# Designing a minibinder against a Pseudonocardia Rieske protein

The target was a Rieske (2Fe-2S) protein from Pseudonocardia, possibly a single domain of it.

Target sequence: MTEPTRTVTPIFDPVTGPLVPVTAAGRDWVIVVEHAAAVDRWCPHQDADMARGSVAGRALKCPLHGFLFDTRSGRGMNCRFSTETRPAALVDGRWHVDGVPAEIAS

The starting design was a three-helix minibinder of 77 residues: QLALFMAVLLSYMQQDGYEEPPSREDLEYFVRRNLARFQAAYNRFDREDSDEARDAFMARARRLYEEFLEFLRRRRQ

A model of the two together, with the target as the first chain:
Amino acid sequence: MTEPTRTVTPIFDPVTGPLVPVTAAGRDWVIVVEHAAAVDRWCPHQDADMARGSVAGRALKCPLHGFLFDTRSGRGMNCRFSTETRPAALVDGRWHVDGVPAEIAS
Amino acid sequence: QLALFMAVLLSYMQQDGYEEPPSREDLEYFVRRNLARFQAAYNRFDREDSDEARDAFMARARRLYEEFLEFLRRRRQ
Repeated sequence: MTEPTRTVTPIFDPVTGPLVPVTAAGRDWVIVVEHAAAVDRWCPHQDADMARGSVAGRALKCPLHGFLFDTRSGRGMNCRFSTETRPAALVDGRWHVDGVPAEIAS
Repeated sequence: QLALFMAVLLSYMQQDGYEEPPSREDLEYFVRRNLARFQAAYNRFDREDSDEARDAFMARARRLYEEFLEFLRRRRQ
């Protein structure tokens, strides 16, 4: 026996990283942990994956063209686009988007 | 505030097609000297929460970016 059989389904830690992709209410969000906010996962410009972006102060930065969206209002700060945002909360180890339990996405 | 101002300047550089980032020293120097101007524009944007306030913020940020580019040009001498 060269390696013991382990459970093949490791337990996800739902509270990981600064950006956590989730689904809630049939929509794709990225939780910005530092801001307790959910931002539309898909950038309004070209559907870039905001989960691969970065946080800059109170904004989430799109990885493709550097568009910055305020995570409270969703307004672009260096562009005329806006995105959808909702408050997010960690309740009993699980993210909720505007009160709706969320599922971790990939 | 400092992180956001820096991100705004860097994002405009990215949008304008610059491939080489400015030095961290130059970026931080400019941002610190001009933080009050940026903060004033941001406070209006945050308070008013409107497309008009966003457009005003962008206009002020774009002006600061243009000044940043001129500052960088002088430093390359």

The site comprised short strands and arginine-rich loops running roughly from target Ala56 to Arg80. Binder helix 1 lay along target Ala56, Leu68 and Asn78, while helices 2 and 3 flanked Met77 and met Arg58, Arg72, Arg75 and Arg80.

All structures and binding outcomes here were computed, and none was measured. Each step made several substitutions in the incumbent, the best binder so far, and was judged against it.

## Step 1: Ala7→Val/Asp49→Ser/Arg54→Val

This combination was predicted to weaken binding, and the variant could not be placed reliably. Binder Ala7 had touched target Leu68, Asp49 had paired with Arg75, and Arg54 had hydrogen-bonded to the Gly76 and Cys79 backbone. Serine lacks the charge and valine the reach to continue those polar interactions, which may explain the loss.

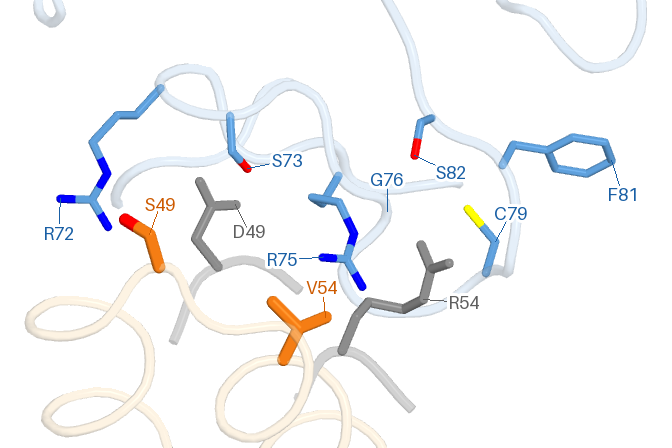
Arg54→Val and Asp49→Ser near target Arg75, Gly76 and Cys79, with old side chains gray, new ones orange and target residues blue. Throughout, dashed lines are the polar contacts of just the one model drawn; only those that persist from model to model count as bonds in the text.

## Step 2: Ser11→Met/Asp49→Glu/Asp55→Val

Predicted binding weakened sharply, leaving no dependable pose. Binder Ser11 had sat against target Gly66 and hydrogen-bonded to Asn78, a bond methionine is poorly equipped to make. Glutamate preserved the charge facing Arg75, whereas valine removed an acid at the edge of Arg80.

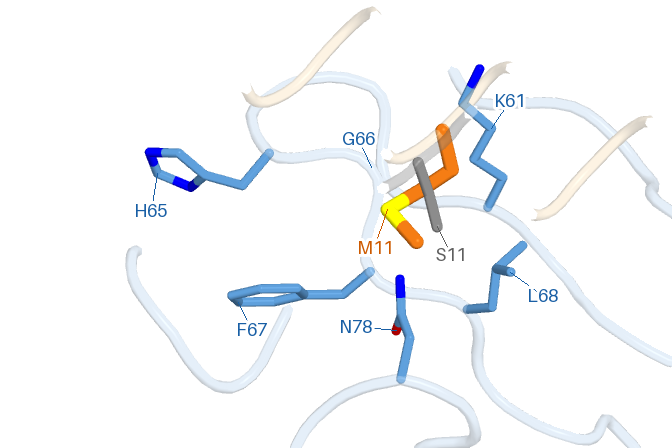
Ser11→Met beside target Gly66 and Asn78.

## Step 3: Val8→Glu/Ser11→Met/Asp46→Asn

These substitutions were predicted to weaken binding greatly, and the docking was uncertain. Binder position 8 put a charge where valine had covered target Leu68, and position 11 again lost its hydroxyl. Neutralizing Asp46 also forfeited salt bridges to target Arg58 and Arg72, so several causes were plausible.

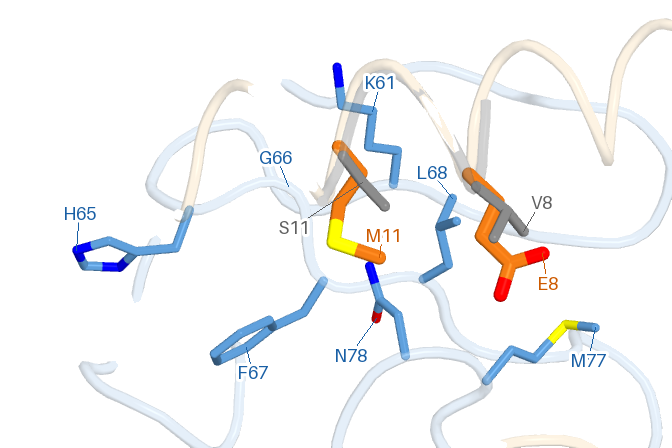
Ser11→Met and Val8→Glu, overlaid on the earlier pose, near target Gly66, Leu68 and Asn78.

## Step 4: Gln14→Glu/Phe45→Met/Asp51→Glu

The prediction was for weaker binding, without a trustworthy complex. Binder Gln14 had hydrogen-bonded to the target Leu64 backbone, Phe45 had rested on Asp70, Arg75 and Met77, and Asp51 had paired with Arg75. Glu51 kept the charge, but flexible methionine may have been a poor replacement for the flat ring.

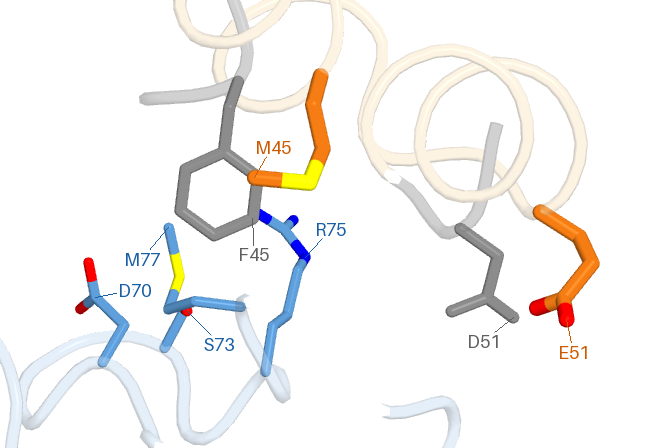
Phe45→Met and Asp51→Glu near target Asp70, Arg75 and Met77.

## Step 5: Ala7→Val/Val8→Phe/Phe45→Trp

Enlarging these side chains was predicted to weaken binding, and no clear arrangement emerged. Binder positions 7 and 8 had both met target Leu68, while Phe45 had fitted against Arg75 and Met77. All remained hydrophobic, so crowding was a reasonable suspicion.

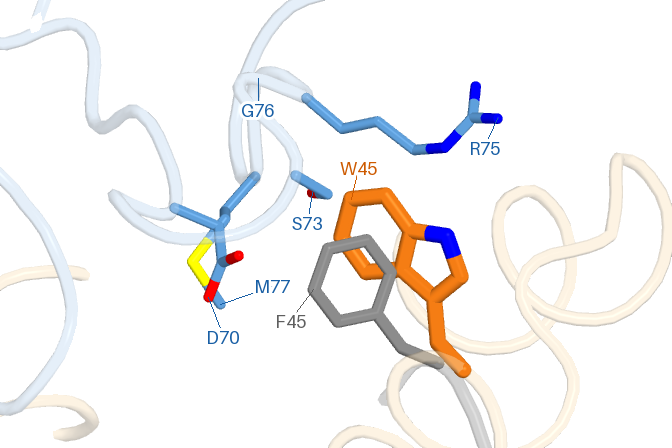
Phe45→Trp, superposed on the earlier pose, by target Asp70, Arg75 and Met77.

## Step 6: Gln14→Glu/Tyr42→Phe/Asp49→Glu

This set was predicted to strengthen binding and became the incumbent. Binder Glu49, one methylene longer than aspartate, switched its salt bridge to target Arg72 while lying against Arg75. Phe42 kept tyrosine's contacts with Arg58 and Met77, suggesting the hydroxyl was dispensable, and Glu14 lost steady contact with the target.

Nearby, binder Phe45 and Glu48 gained backbone hydrogen bonds with target Arg75, Asp51 lost its salt bridge, and Arg54 shifted toward Ser82. Both glutamates had appeared in weaker variants, so their value evidently depended on context or was masked there.

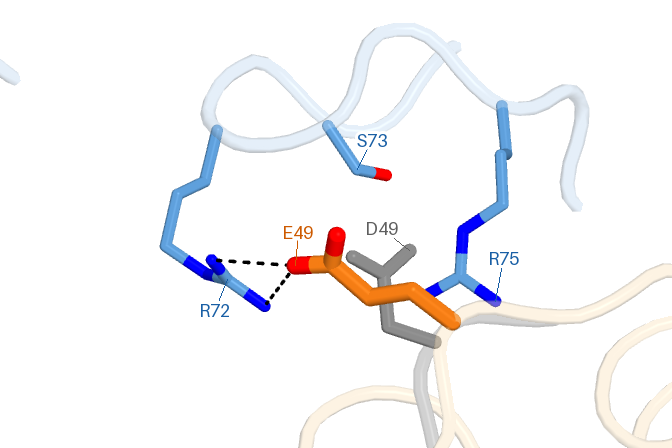
Asp49→Glu near target Arg72, Ser73 and Arg75.

## Step 7: Ala3→Val/Leu4→Met/Phe57→Val

Binding was predicted to weaken severely, with the binder's position unresolved. Binder Ala3 had only grazed target Ala56 and Gly57, whereas Leu4 and Phe57 had both contacted Met77. Methionine preserved a long nonpolar chain, but replacing the ring with valine probably left Met77 less well covered.

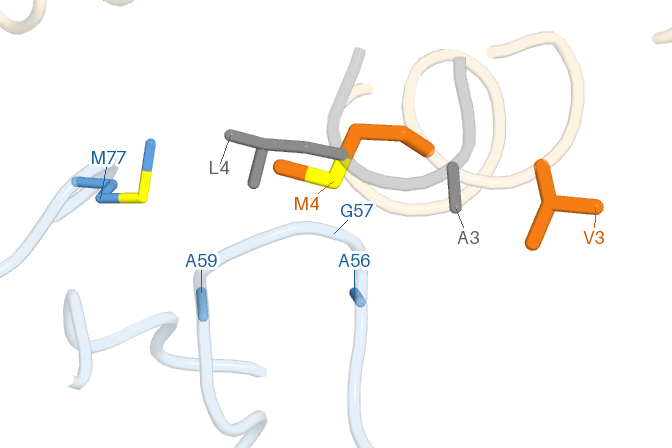
Leu4→Met and Ala3→Val near target Ala56, Gly57 and Met77.

## Step 8: Ala3→Val/Ala7→Ser/Asp55→Asn

Here the substitutions were predicted to weaken binding. Binder Val3 made firmer contact with target Ala56, but polar Ser7 only brushed Leu68, where alanine had nestled. Asn55 gave up the salt bridge that Asp55 made with target Arg80 in the incumbent. These losses apparently outweighed the added packing.

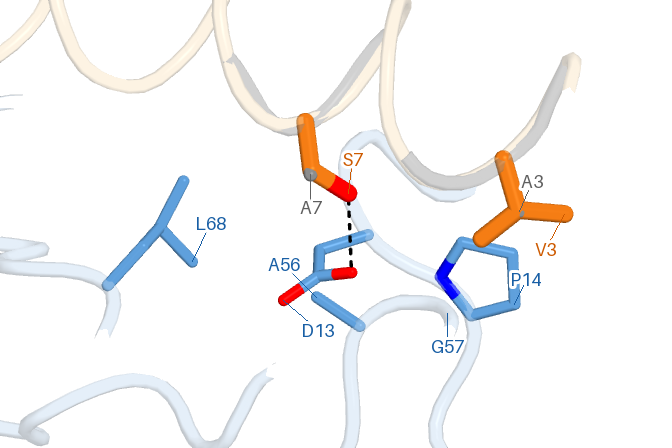
Ala7→Ser and Ala3→Val near target Ala56 and Leu68, with the old binder laid onto the new pose.

## Step 9: Val8→Met/Asp46→Trp/Met58→His

A large weakening of binding was predicted, and the model settled on no convincing pose. Binder Val8 had been marginal at target Leu68. More suspect were tryptophan, which could not replace Asp46's salt bridges to target Arg58 and Arg72, and histidine, a polar ring where binder Met58 had lain along Asn78 and Cys79.

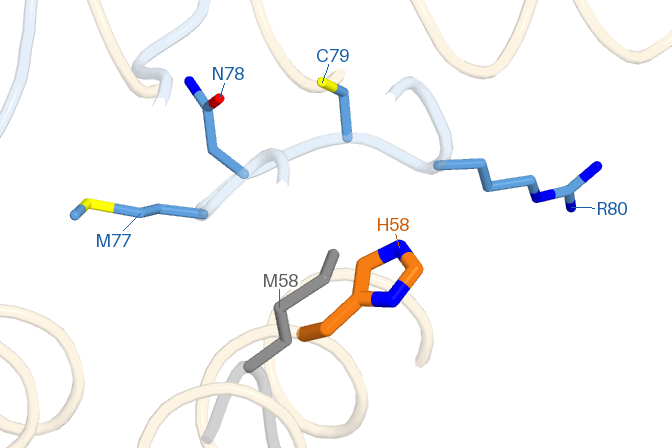
Met58→His beside target Met77, Asn78, Cys79 and Arg80.

## Step 10: Glu49→Asp/Arg54→Met/Asp55→Asn

This variant was predicted to bind more weakly. Binder Asp49 returned from target Arg72 to Arg75, and Asn55 again let go of Arg80. Met54 leaned on Arg75 but lost arginine's hydrogen bonds to Ser82 and the Arg80 and Phe81 backbone. Binder Phe45 also slipped off target Met77, and new helix 1 contacts with Gly66 and Phe67 seemingly did not compensate.

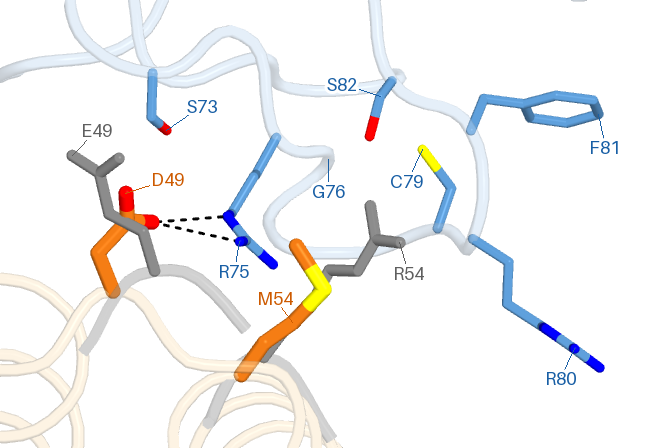
Arg54→Met and Glu49→Asp near target Arg75, Arg80, Phe81 and Ser82.

## Step 11: Ala3→Val/Glu48→Leu/Phe57→Leu

The computed binding weakened markedly, and the complex was ill defined. Valine at binder position 3 had been accommodated in step 8, and Glu48 had bonded to target Arg75 through its backbone, which leucine retains. That made the loss of Phe57's ring from target Met77 a likely contributor, echoing step 7, although removing an acid may also have mattered.

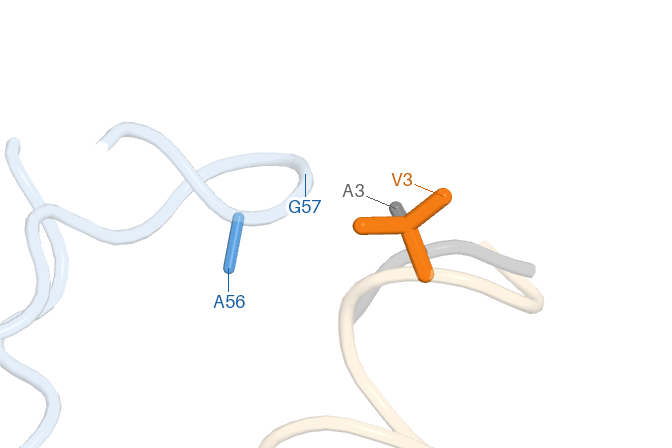
Ala3→Val next to target Ala56 and Gly57.

## Step 12: Ala40→Arg/Phe45→Leu/Glu49→Asp

Together these were predicted to weaken binding substantially. Binder position 40 made no lasting target contact before or after. Leu45 scarcely reached target Met77 and lost phenylalanine's contacts with Asp70 and Arg75, suggesting that a broad ring suited this surface better. Asp49 again traded Arg72 for Arg75, and binder Arg54 lost its bonds to the target Arg80 and Phe81 backbone.

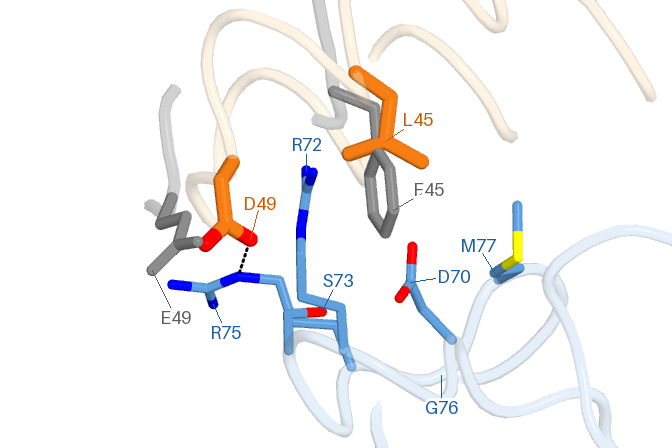
Phe45→Leu and Glu49→Asp among target Asp70, Arg72, Arg75 and Met77.

## Step 13: Leu4→Pro/Phe45→Lys/Glu49→Asp

Much weaker binding was predicted, with no credible placement. Proline could have disturbed binder helix 1 where Leu4 had met target Met77. Lysine replaced the ring with a positive charge near target Arg75, and the shorter acid at binder position 49 risked losing Arg72 again.

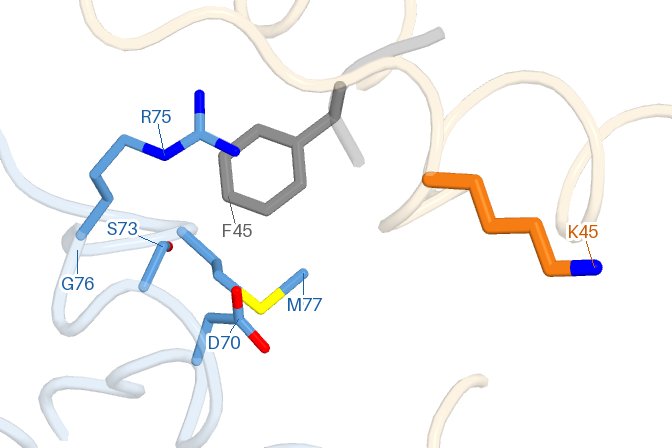
Phe45→Lys, overlaid on the earlier pose, near target Asp70, Arg75 and Met77.

## Step 14: Leu4→Met/Ser11→His/Arg54→Tyr

These substitutions were predicted to strengthen binding greatly, and the variant became the incumbent. Binder Met4 kept target Met77 and extended to Arg58 and Ala59. His11 exchanged serine's hydrogen bond to target Asn78 for one to the His65 backbone, while resting against Phe67 and Asn78.

Binder Tyr54 lay against target Arg75 and Arg80 and hydrogen-bonded to the Gly76 and Cys79 backbone. A neutral ring with a hydroxyl plausibly suited this positive loop better than another arginine. Binder Asp51 regained target Arg75, although Phe45 and Glu48 lost their backbone bonds to it. No single substitution could be credited.

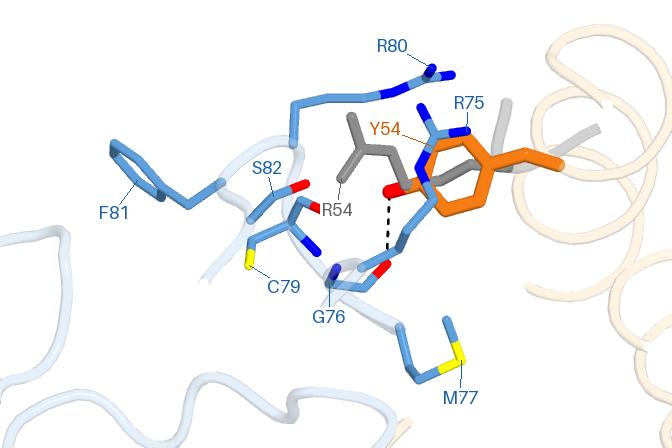
Arg54→Tyr among target Arg75, Gly76, Cys79 and Arg80.

## Step 15: Gln1→Asp/His11→Met/Asp55→Glu

The changes were predicted to weaken binding. Binder position 1 stayed peripheral, and Glu55 kept the salt bridge to target Arg80. Met11 fitted along target His65, Gly66, Phe67 and Asn78 but lost histidine's hydrogen bond, while binder Met4 lost Ala59. As in steps 2 and 3, packing without a polar anchor at position 11 appeared less favorable.

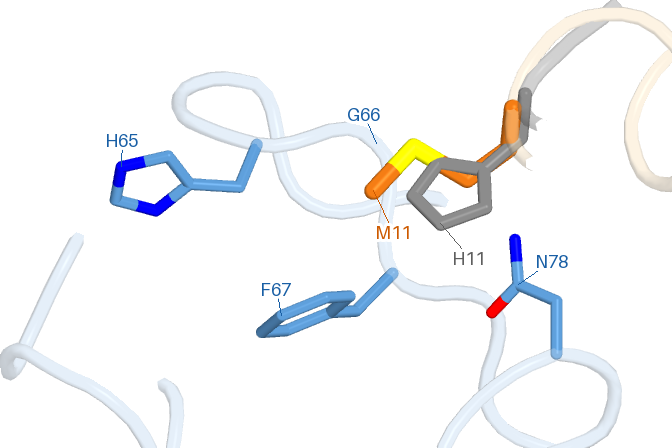
His11→Met against target His65, Gly66, Phe67 and Asn78.

## Step 16: Gln1→Arg/Met4→Trp/Asp55→Asn

Predicted binding fell steeply, and the pose became unreliable. Binder Arg1 brought positive charge where glutamine had skimmed target Arg58. Tryptophan may have been too bulky for Met4's place among target Arg58, Ala59 and Met77, and Asn55 removed the acid facing Arg80.

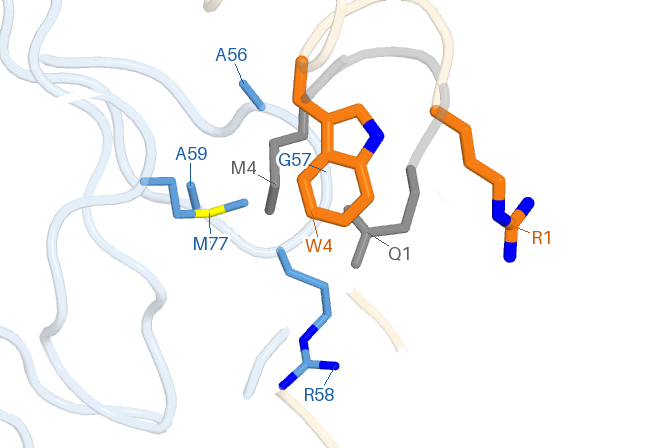
Met4→Trp and Gln1→Arg near target Gly57, Arg58, Ala59 and Met77.

## Step 17: Ala3→Asp/Tyr12→Trp/Asp46→Pro

This combination was predicted to weaken binding drastically, and no firm docking was found. Binder Asp3 put a charge where alanine had met target Ala56, and Trp12 enlarged the ring that had lain on Asn78. Proline removed Asp46's pairing with target Arg58 and Arg72 and may have distorted helix 2.

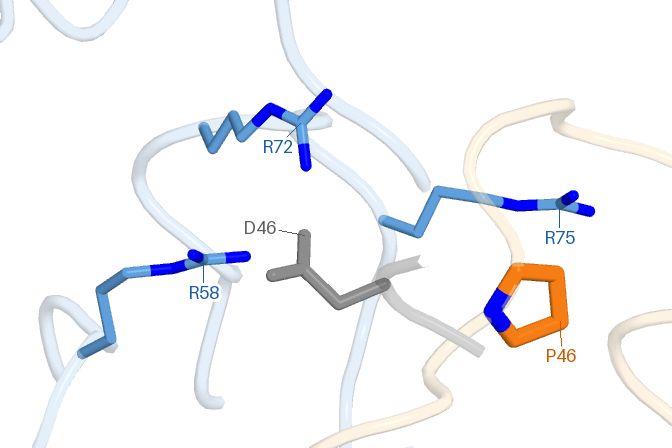
Asp46→Pro, superposed on the earlier pose, near target Arg58, Arg72 and Arg75.

## What the target wants from a binder

The best design came from step 14 and carried Leu4→Met/Ser11→His/Gln14→Glu/Tyr42→Phe/Asp49→Glu/Arg54→Tyr. It was predicted to bind far more strongly than the start, with a confidently modelled interface.

Final sequence: QLAMFMAVLLHYMEQDGYEEPPSREDLEYFVRRNLARFQAAFNRFDREESDEAYDAFMARARRLYEEFLEFLRRRRQ

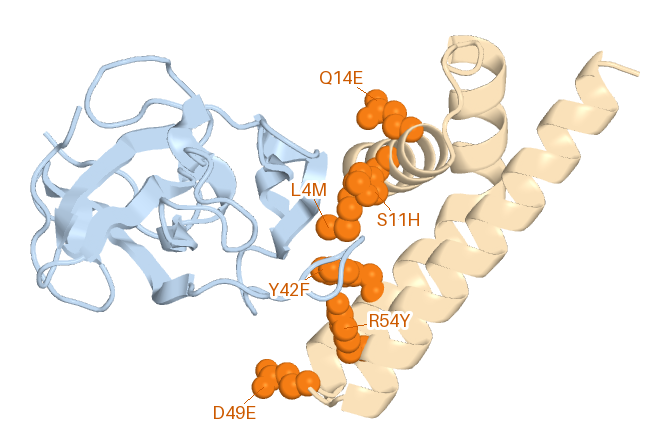
The final complex, with the target pale blue, the binder pale orange and side chains differing from the start as orange spheres.

Although no substitution was tested alone, the predictions favored a nonpolar collar around target Met77, built from binder Met4, Phe42, Phe45, Phe57 and Met58, with alanine at position 7 against Leu68. Around it they favored acids matched to the target's arginines: binder Asp46 for Arg58 and Arg72, Glu49 for Arg72, Asp51 for Arg75 and Asp55 for Arg80. At binder positions 11 and 54 they favored rings that both pack and hydrogen-bond to target backbone, histidine and tyrosine respectively.

The predictions disfavored variants that replaced binder Phe45 or Phe57, removed the charge at 46 or 55, shortened Glu49, or put purely nonpolar side chains at 11 or 54. Proline in the contacting helices and tryptophan at the interface likewise appeared only in designs predicted to bind more weakly.